# Substitutions in a minibinder against a NIPSNAP domain-containing protein

The target was a NIPSNAP domain-containing protein.

Target sequence: MFYRRKHYIIKSSFIETFNDHFNNTNLPNQLKHGSRLVGRWMRDQKDGTTEVFAIWEYDHYEDYIAIETQIKNDRAHVARIKDWYELHGGRDHVLSEYILEVKNEALEDTVSK

Starting binder sequence: SLLKEIKEYFRRYKSDKEEFKKYLKELLERYEKENSDIDVEIFEYIIDDSKDAEELYDDIIDRFFR

Here is the predicted structure of the unmutated complex.
Amino acid sequence: MFYRRKHYIIKSSFIETFNDHFNNTNLPNQLKHGSRLVGRWMRDQKDGTTEVFAIWEYDHYEDYIAIETQIKNDRAHVARIKDWYELHGGRDHVLSEYILEVKNEALEDTVSK
Amino acid sequence: SLLKEIKEYFRRYKSDKEEFKKYLKELLERYEKENSDIDVEIFEYIIDDSKDAEELYDDIIDRFFR
Repeated sequence: MFYRRKHYIIKSSFIETFNDHFNNTNLPNQLKHGSRLVGRWMRDQKDGTTEVFAIWEYDHYEDYIAIETQIKNDRAHVARIKDWYELHGGRDHVLSEYILEVKNEALEDTVSK
Repeated sequence: SLLKEIKEYFRRYKSDKEEFKKYLKELLERYEKENSDIDVEIFEYIIDDSKDAEELYDDIIDRFFR
């Protein structure tokens, strides 16, 4: 098993738009290409930002790499992502005002079988 | 911070794909050491496959914000 955490800090006023984007666009695309979602959670940081993270599961690291390559080559999906940025003020605006931090981190399972 | 650095370097080198590639590889190596981020291999693949600096920038930025 390979596990990764995708982690964000989001301006709280944008959180509904950000989560709708995930549920309507990124989640269906990830599932279509074979990623498995363990879960996705948020926590209000009480400073005008919200922490969001998801844990994804793969059989092997190589499966994660292959899936990400397939997503890159999914032209219709890539176009939908670009259109979403334009709808919300353009890429530079969204990335400077709303999506404040992004991380993608390998996780090690600590639970004994 | 990584995002801000990528944006600034693209602004500076958008007409010079090879210089932009060099900067990105150096930045990703530093970022991997400091943060244990696993996107480095995927970004290196994108870097090797891209046709010009604008395409490379778009692909990397889209990776951060899916």

All structures and effects on binding described here were computed predictions, not measurements.

## 1. D37E and I38N

With D37E and I38N, predicted affinity for the target stayed about the same. Both positions lay in a binder loop. The binder could not be placed reliably on the target before or after, so there were no contacts to interpret, and the starting design remained the running best.

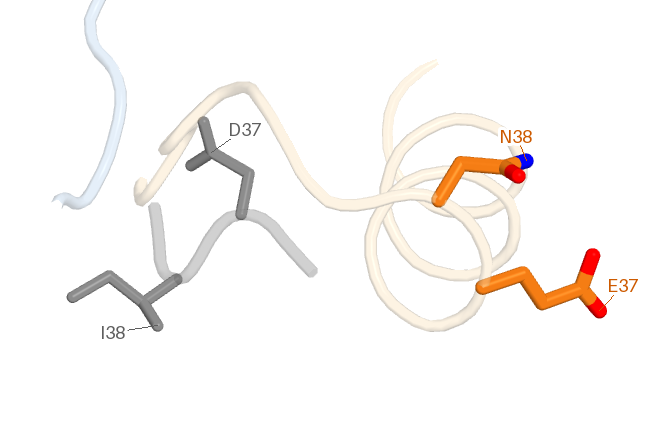
D37E and I38N, with the old binder laid onto the new pose, old side chains gray and new ones orange; target residues, blue in close-ups, are too distant to appear. Throughout, dashed lines are the polar contacts of just the one model drawn; some don't hold up in repeat predictions, and the text doesn't count them.

## 2. Y31F

Given Y31F, the binder was predicted to perform like the running best. Removing this hydroxyl from helix 2 left the binding mode uncertain, and the substitution was dropped.

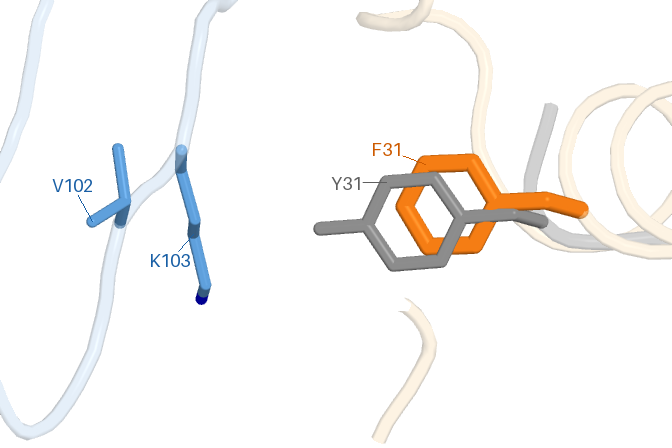
Y31F with target V102 and K103.

## 3. R63Y

The complex bearing R63Y was predicted to be far tighter than that of the running best. A defined binding mode emerged, in which Y63, in helix 4, hydrogen-bonded to target Y64, rested against target E68 and made a backbone hydrogen bond to target K6. Tyrosine offers a rigid ring tipped with a hydroxyl, which may have seated the helix better than flexible arginine. This variant became the running best.

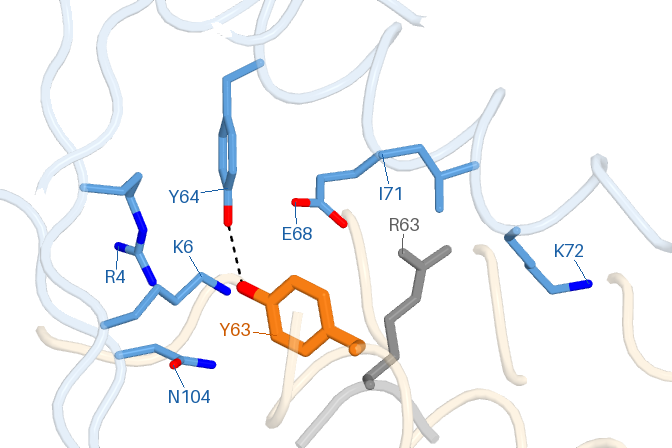
R63Y with target R4, K6, Y64, E68, I71, K72 and N104.

## 4. K7M and F65V

K7M and F65V together were predicted to favor complex formation. In helix 1, M7 lay against target L95 as lysine had, but without a charge beside that hydrophobic side chain. In helix 4, F65 had touched target Y8, L95, I99 and V102, whereas V65 made a backbone hydrogen bond to target Y8.

Binder F64 took over the backbone bond to target K6 from Y63 and added one to target N104, while binder K4 reached the backbone of target L95. The smaller valine may have let the binder's end settle closer, although neither substitution was tested alone. Both were carried forward.

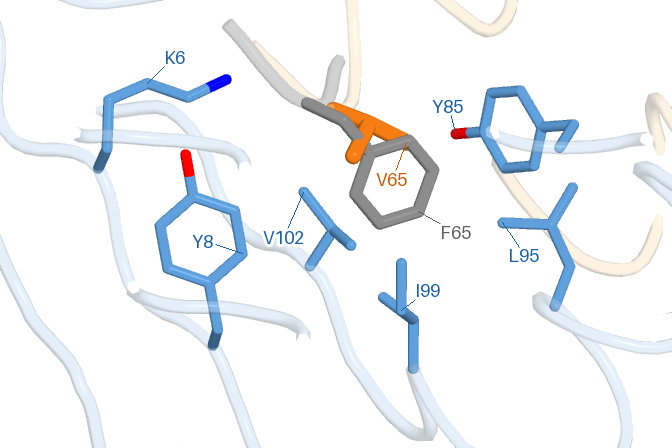
F65V with target K6, Y8, Y85, L95, I99 and V102.

## 5. K4R and Y63S

When given K4R and Y63S, the binder was expected to bind about as well as the running best. In helix 1, arginine kept lysine's hydrogen bond to the backbone of target L95 and also reached those of I99 and L100. Binder S63, however, lost the bond to target Y64 and only grazed target K6 and E68. A gain may have offset a loss, and the pair was not kept.

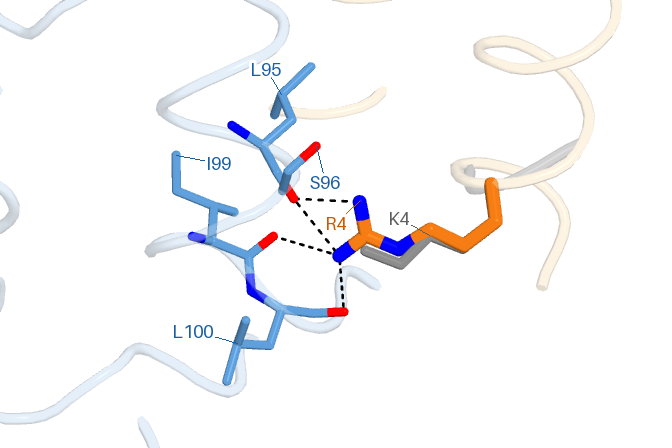
K4R with target L95, S96, I99 and L100.

## 6. D59A and F64H

The D59A and F64H variant performed on par with the running best in the prediction. In helix 4, A59 gave up salt bridges to target K72 and R75. Binder H64 lost contact with target N104 but gained a hydrogen bond to the backbone of target V102. The bridges seemed dispensable, at least in this pairing. Neither substitution was retained.

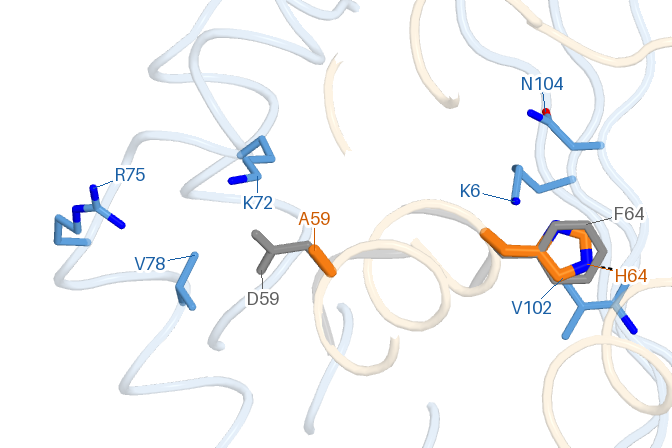
D59A and F64H with target K6, K72, R75, V78, V102 and N104.

## 7. L3A and D59P

With L3A and D59P, predicted affinity fell sharply. In helix 1, L3 had leaned on target V102, whereas A3 only brushed target L95. Binder P59 still touched target K72 but formed no salt bridges, and hydrogen bonds to target L95 and N73 disappeared elsewhere.

Since alanine had lost the same bridges without evident cost, proline itself was a likelier culprit: it lacks the amide hydrogen that a helix needs. L3A may also have contributed, and both were discarded.

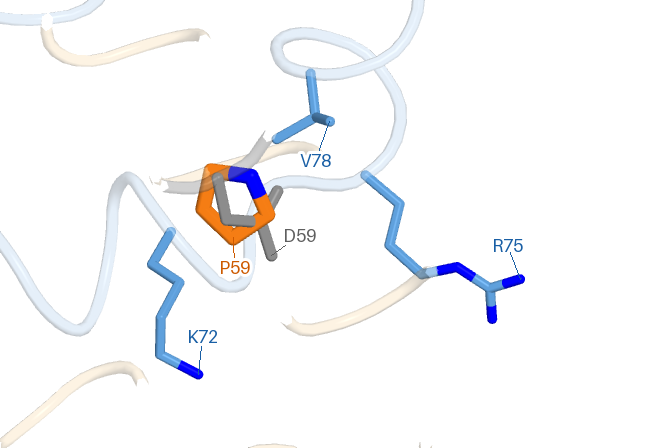
D59P with target K72, R75 and V78.

## 8. D39G and D62F

Carrying D39G and D62F, the binder was predicted to match the running best. In the loop, G39 lost aspartate's hydrogen bond and packing with target Y64. In helix 4, F62 traded a salt bridge with target R91 for a largely hydrophobic patch of target I71, H77, V78 and I81. The new packing may have balanced the polar losses, and the running best stood.

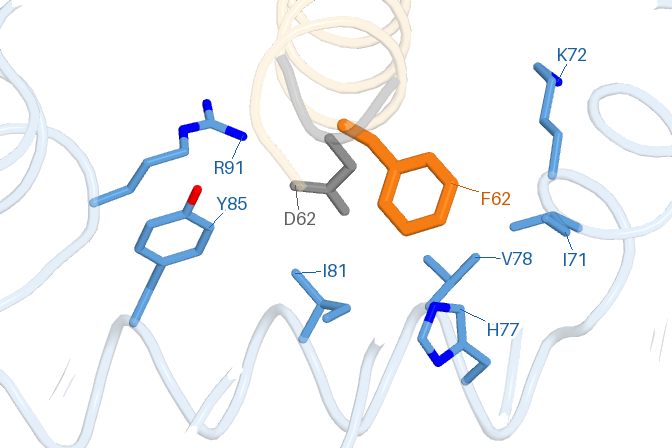
D62F with target I71, K72, H77, V78, I81, Y85 and R91.

## 9. D37H and D59P

The complex bearing D37H and D59P was modelled as looser than that of the running best. Binder H37 lay against target E105 just as aspartate had, while P59 lost both salt bridges and scarcely reached target K72. A second setback with proline, beside a different partner, strengthened the inference that it disturbed helix 4. The pair was set aside.

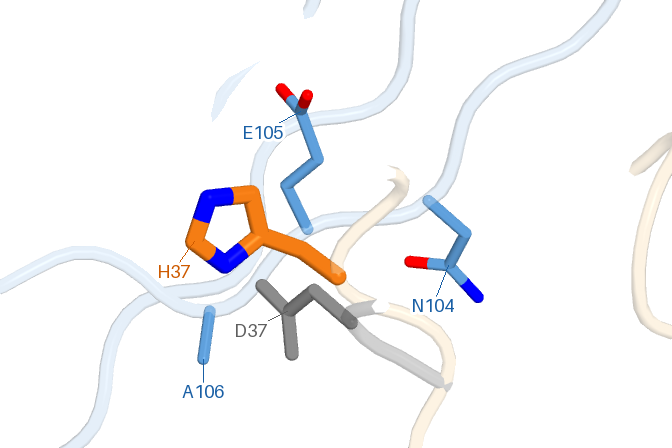
D37H with target N104, E105 and A106.

## 10. L3F and D37S

L3F and D37S were predicted to leave complex formation essentially unaffected. The larger F3 spread from target V102 onto L95 and E101, but S37 let go of target E105, and binder K4 and D39 lost their hydrogen bonds to the target. Broader packing by helix 1 apparently brought no net benefit here, and neither substitution was kept.

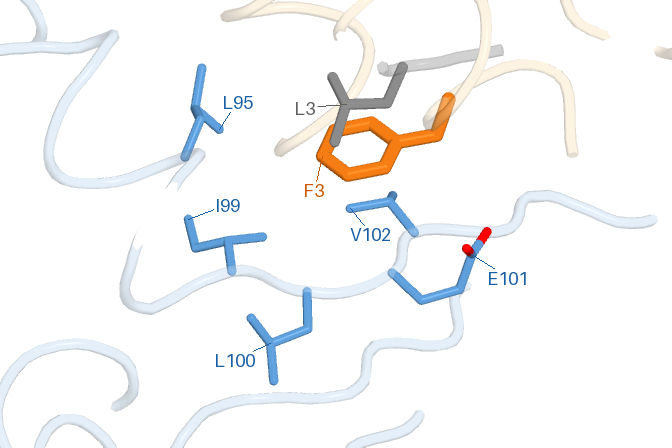
L3F with target L95, I99, L100, E101 and V102.

## 11. D49V and F64N

When given D49V and F64N, the binder was expected to bind much as before. In helix 3, V49 stayed against target K72 without the former salt bridge. Binder N64 kept the backbone bond to target K6 but lost target V102 and N104. These losses did not explain the even outcome, though they suggested that position 64 needed no aromatic ring. The running best was unchanged.

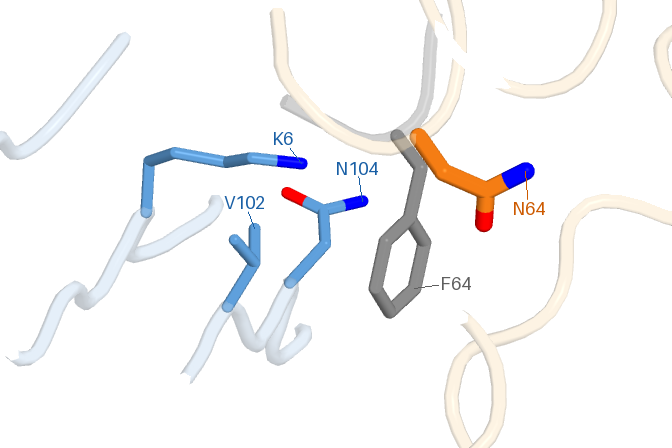
F64N with target K6, V102 and N104.

## 12. E55Q

The E55Q variant was computed to perform level with the running best. Replacing this helix 4 carboxylate with a neutral amide reduced a salt bridge with target R75 to a glancing contact. The bridge probably added little, perhaps because binder D59 also paired with that arginine. E55 was retained.

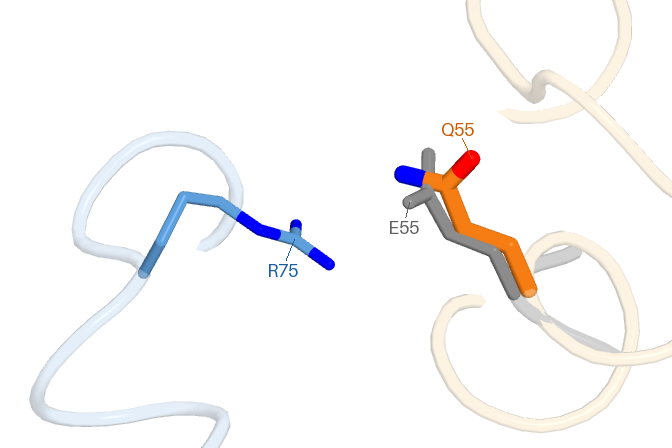
E55Q with target R75.

## 13. K4R and F64L

With K4R and F64L, predicted affinity increased. Binder R4 again hydrogen-bonded to the backbones of target L95, I99 and L100, where lysine had reached only the first; a guanidinium group can donate to several carbonyls at once. Binder L64 shed the ring's packing against target V102 and N104 but preserved the backbone bonds to target K6 and N104.

Unlike variant 5, this one kept Y63, which may have let arginine's benefit show, although a contribution from leucine could not be excluded. It became the running best.

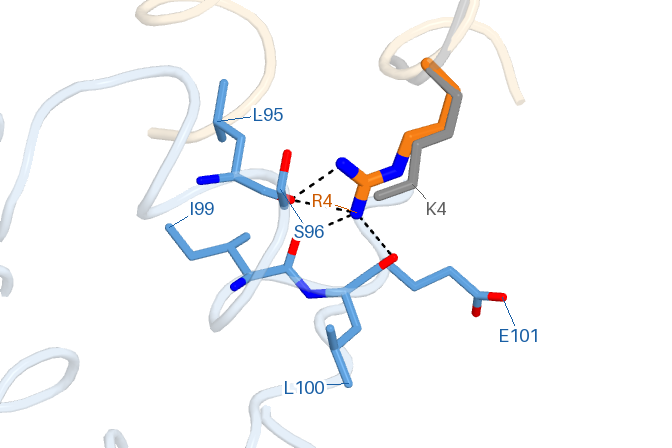
K4R with target L95, S96, I99, L100 and E101.

## 14. D62N

Given D62N, the binder was predicted to perform like the new running best. Asparagine replaced the salt bridge to target R91 with a hydrogen bond and also touched target I81. As with phenylalanine earlier, charge at position 62 appeared optional. The substitution was not adopted.

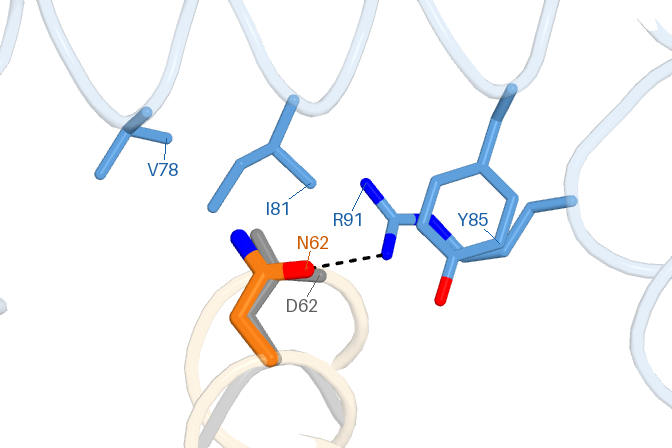
D62N with target V78, I81, Y85 and R91.

## 15. D58Y and L64S

The complex bearing D58Y and L64S was predicted to be looser than that of the running best. In helix 4, Y58 stayed against target R91 but lost the salt bridge, and S64 lost the backbone bond to target N104. Binder Y57 also stopped packing against target R91.

Histidine and asparagine at position 64 had forfeited the same backbone bond without a net penalty. That pointed toward D58Y, though serine was never isolated. Neither was kept.

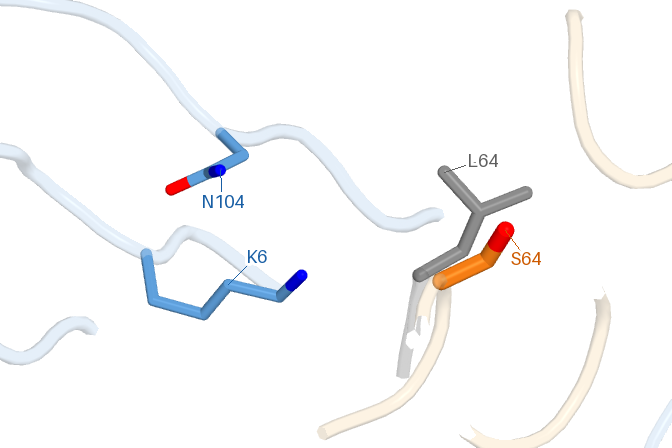
L64S with target K6 and N104.

## 16. D39V and Y63E

D39V and Y63E were predicted to disfavor complex formation. Binder D39 had formed a salt bridge with target R4 and hydrogen bonds with target Y61 and Y64, whereas valine merely skimmed target N104. Binder E63 lost tyrosine's contacts and placed a negative charge near target E68. Repulsion and lost polar bonds could both have mattered, and the pair was rejected.

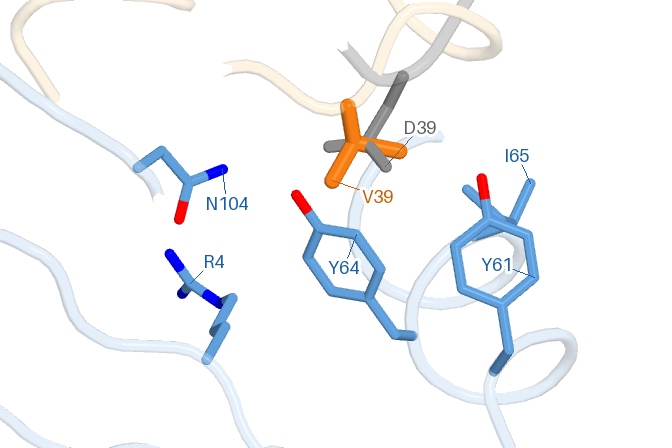
D39V with target R4, Y61, Y64, I65 and N104.

## The final design and what this target wants

The overall best was variant 13, carrying K4R, K7M, R63Y, F64L and F65V. It was predicted to bind far better than the start, with a confidently modelled interface.

Final binder sequence: SLLREIMEYFRRYKSDKEEFKKYLKELLERYEKENSDIDVEIFEYIIDDSKDAEELYDDIIDYLVR

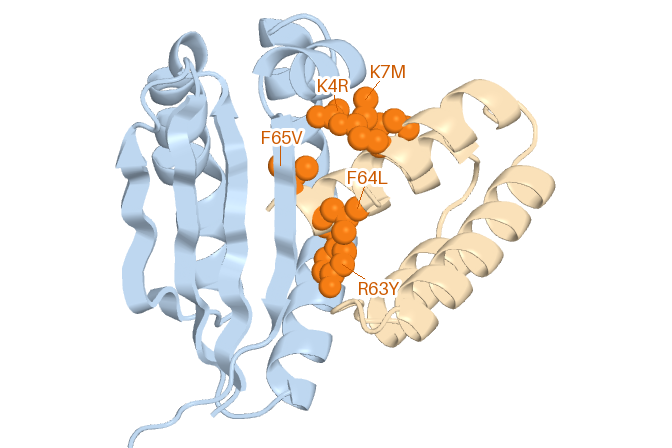
The final complex, with the target pale blue, the binder pale orange and side chains that differ from the start as orange spheres.

The predictions most clearly favored tyrosine at binder position 63, against target Y64 and E68. They also favored, as parts of pairs, arginine at 4 to reach the backbone of target L95, I99 and L100, methionine at 7 against target L95, and leucine and valine at 64 and 65, whose backbones bonded to target K6, N104 and Y8.

Aspartates at binder positions 58, facing target R91, and 39, facing target R4, Y61 and Y64, seemed worth keeping, although the evidence came from paired substitutions and glycine at 39 was tolerated once. Charges at binder positions 49, 55, 59 and 62 each appeared replaceable. The predictions argued against proline at 59, within helix 4, and against an acidic side chain at 63, beside target E68.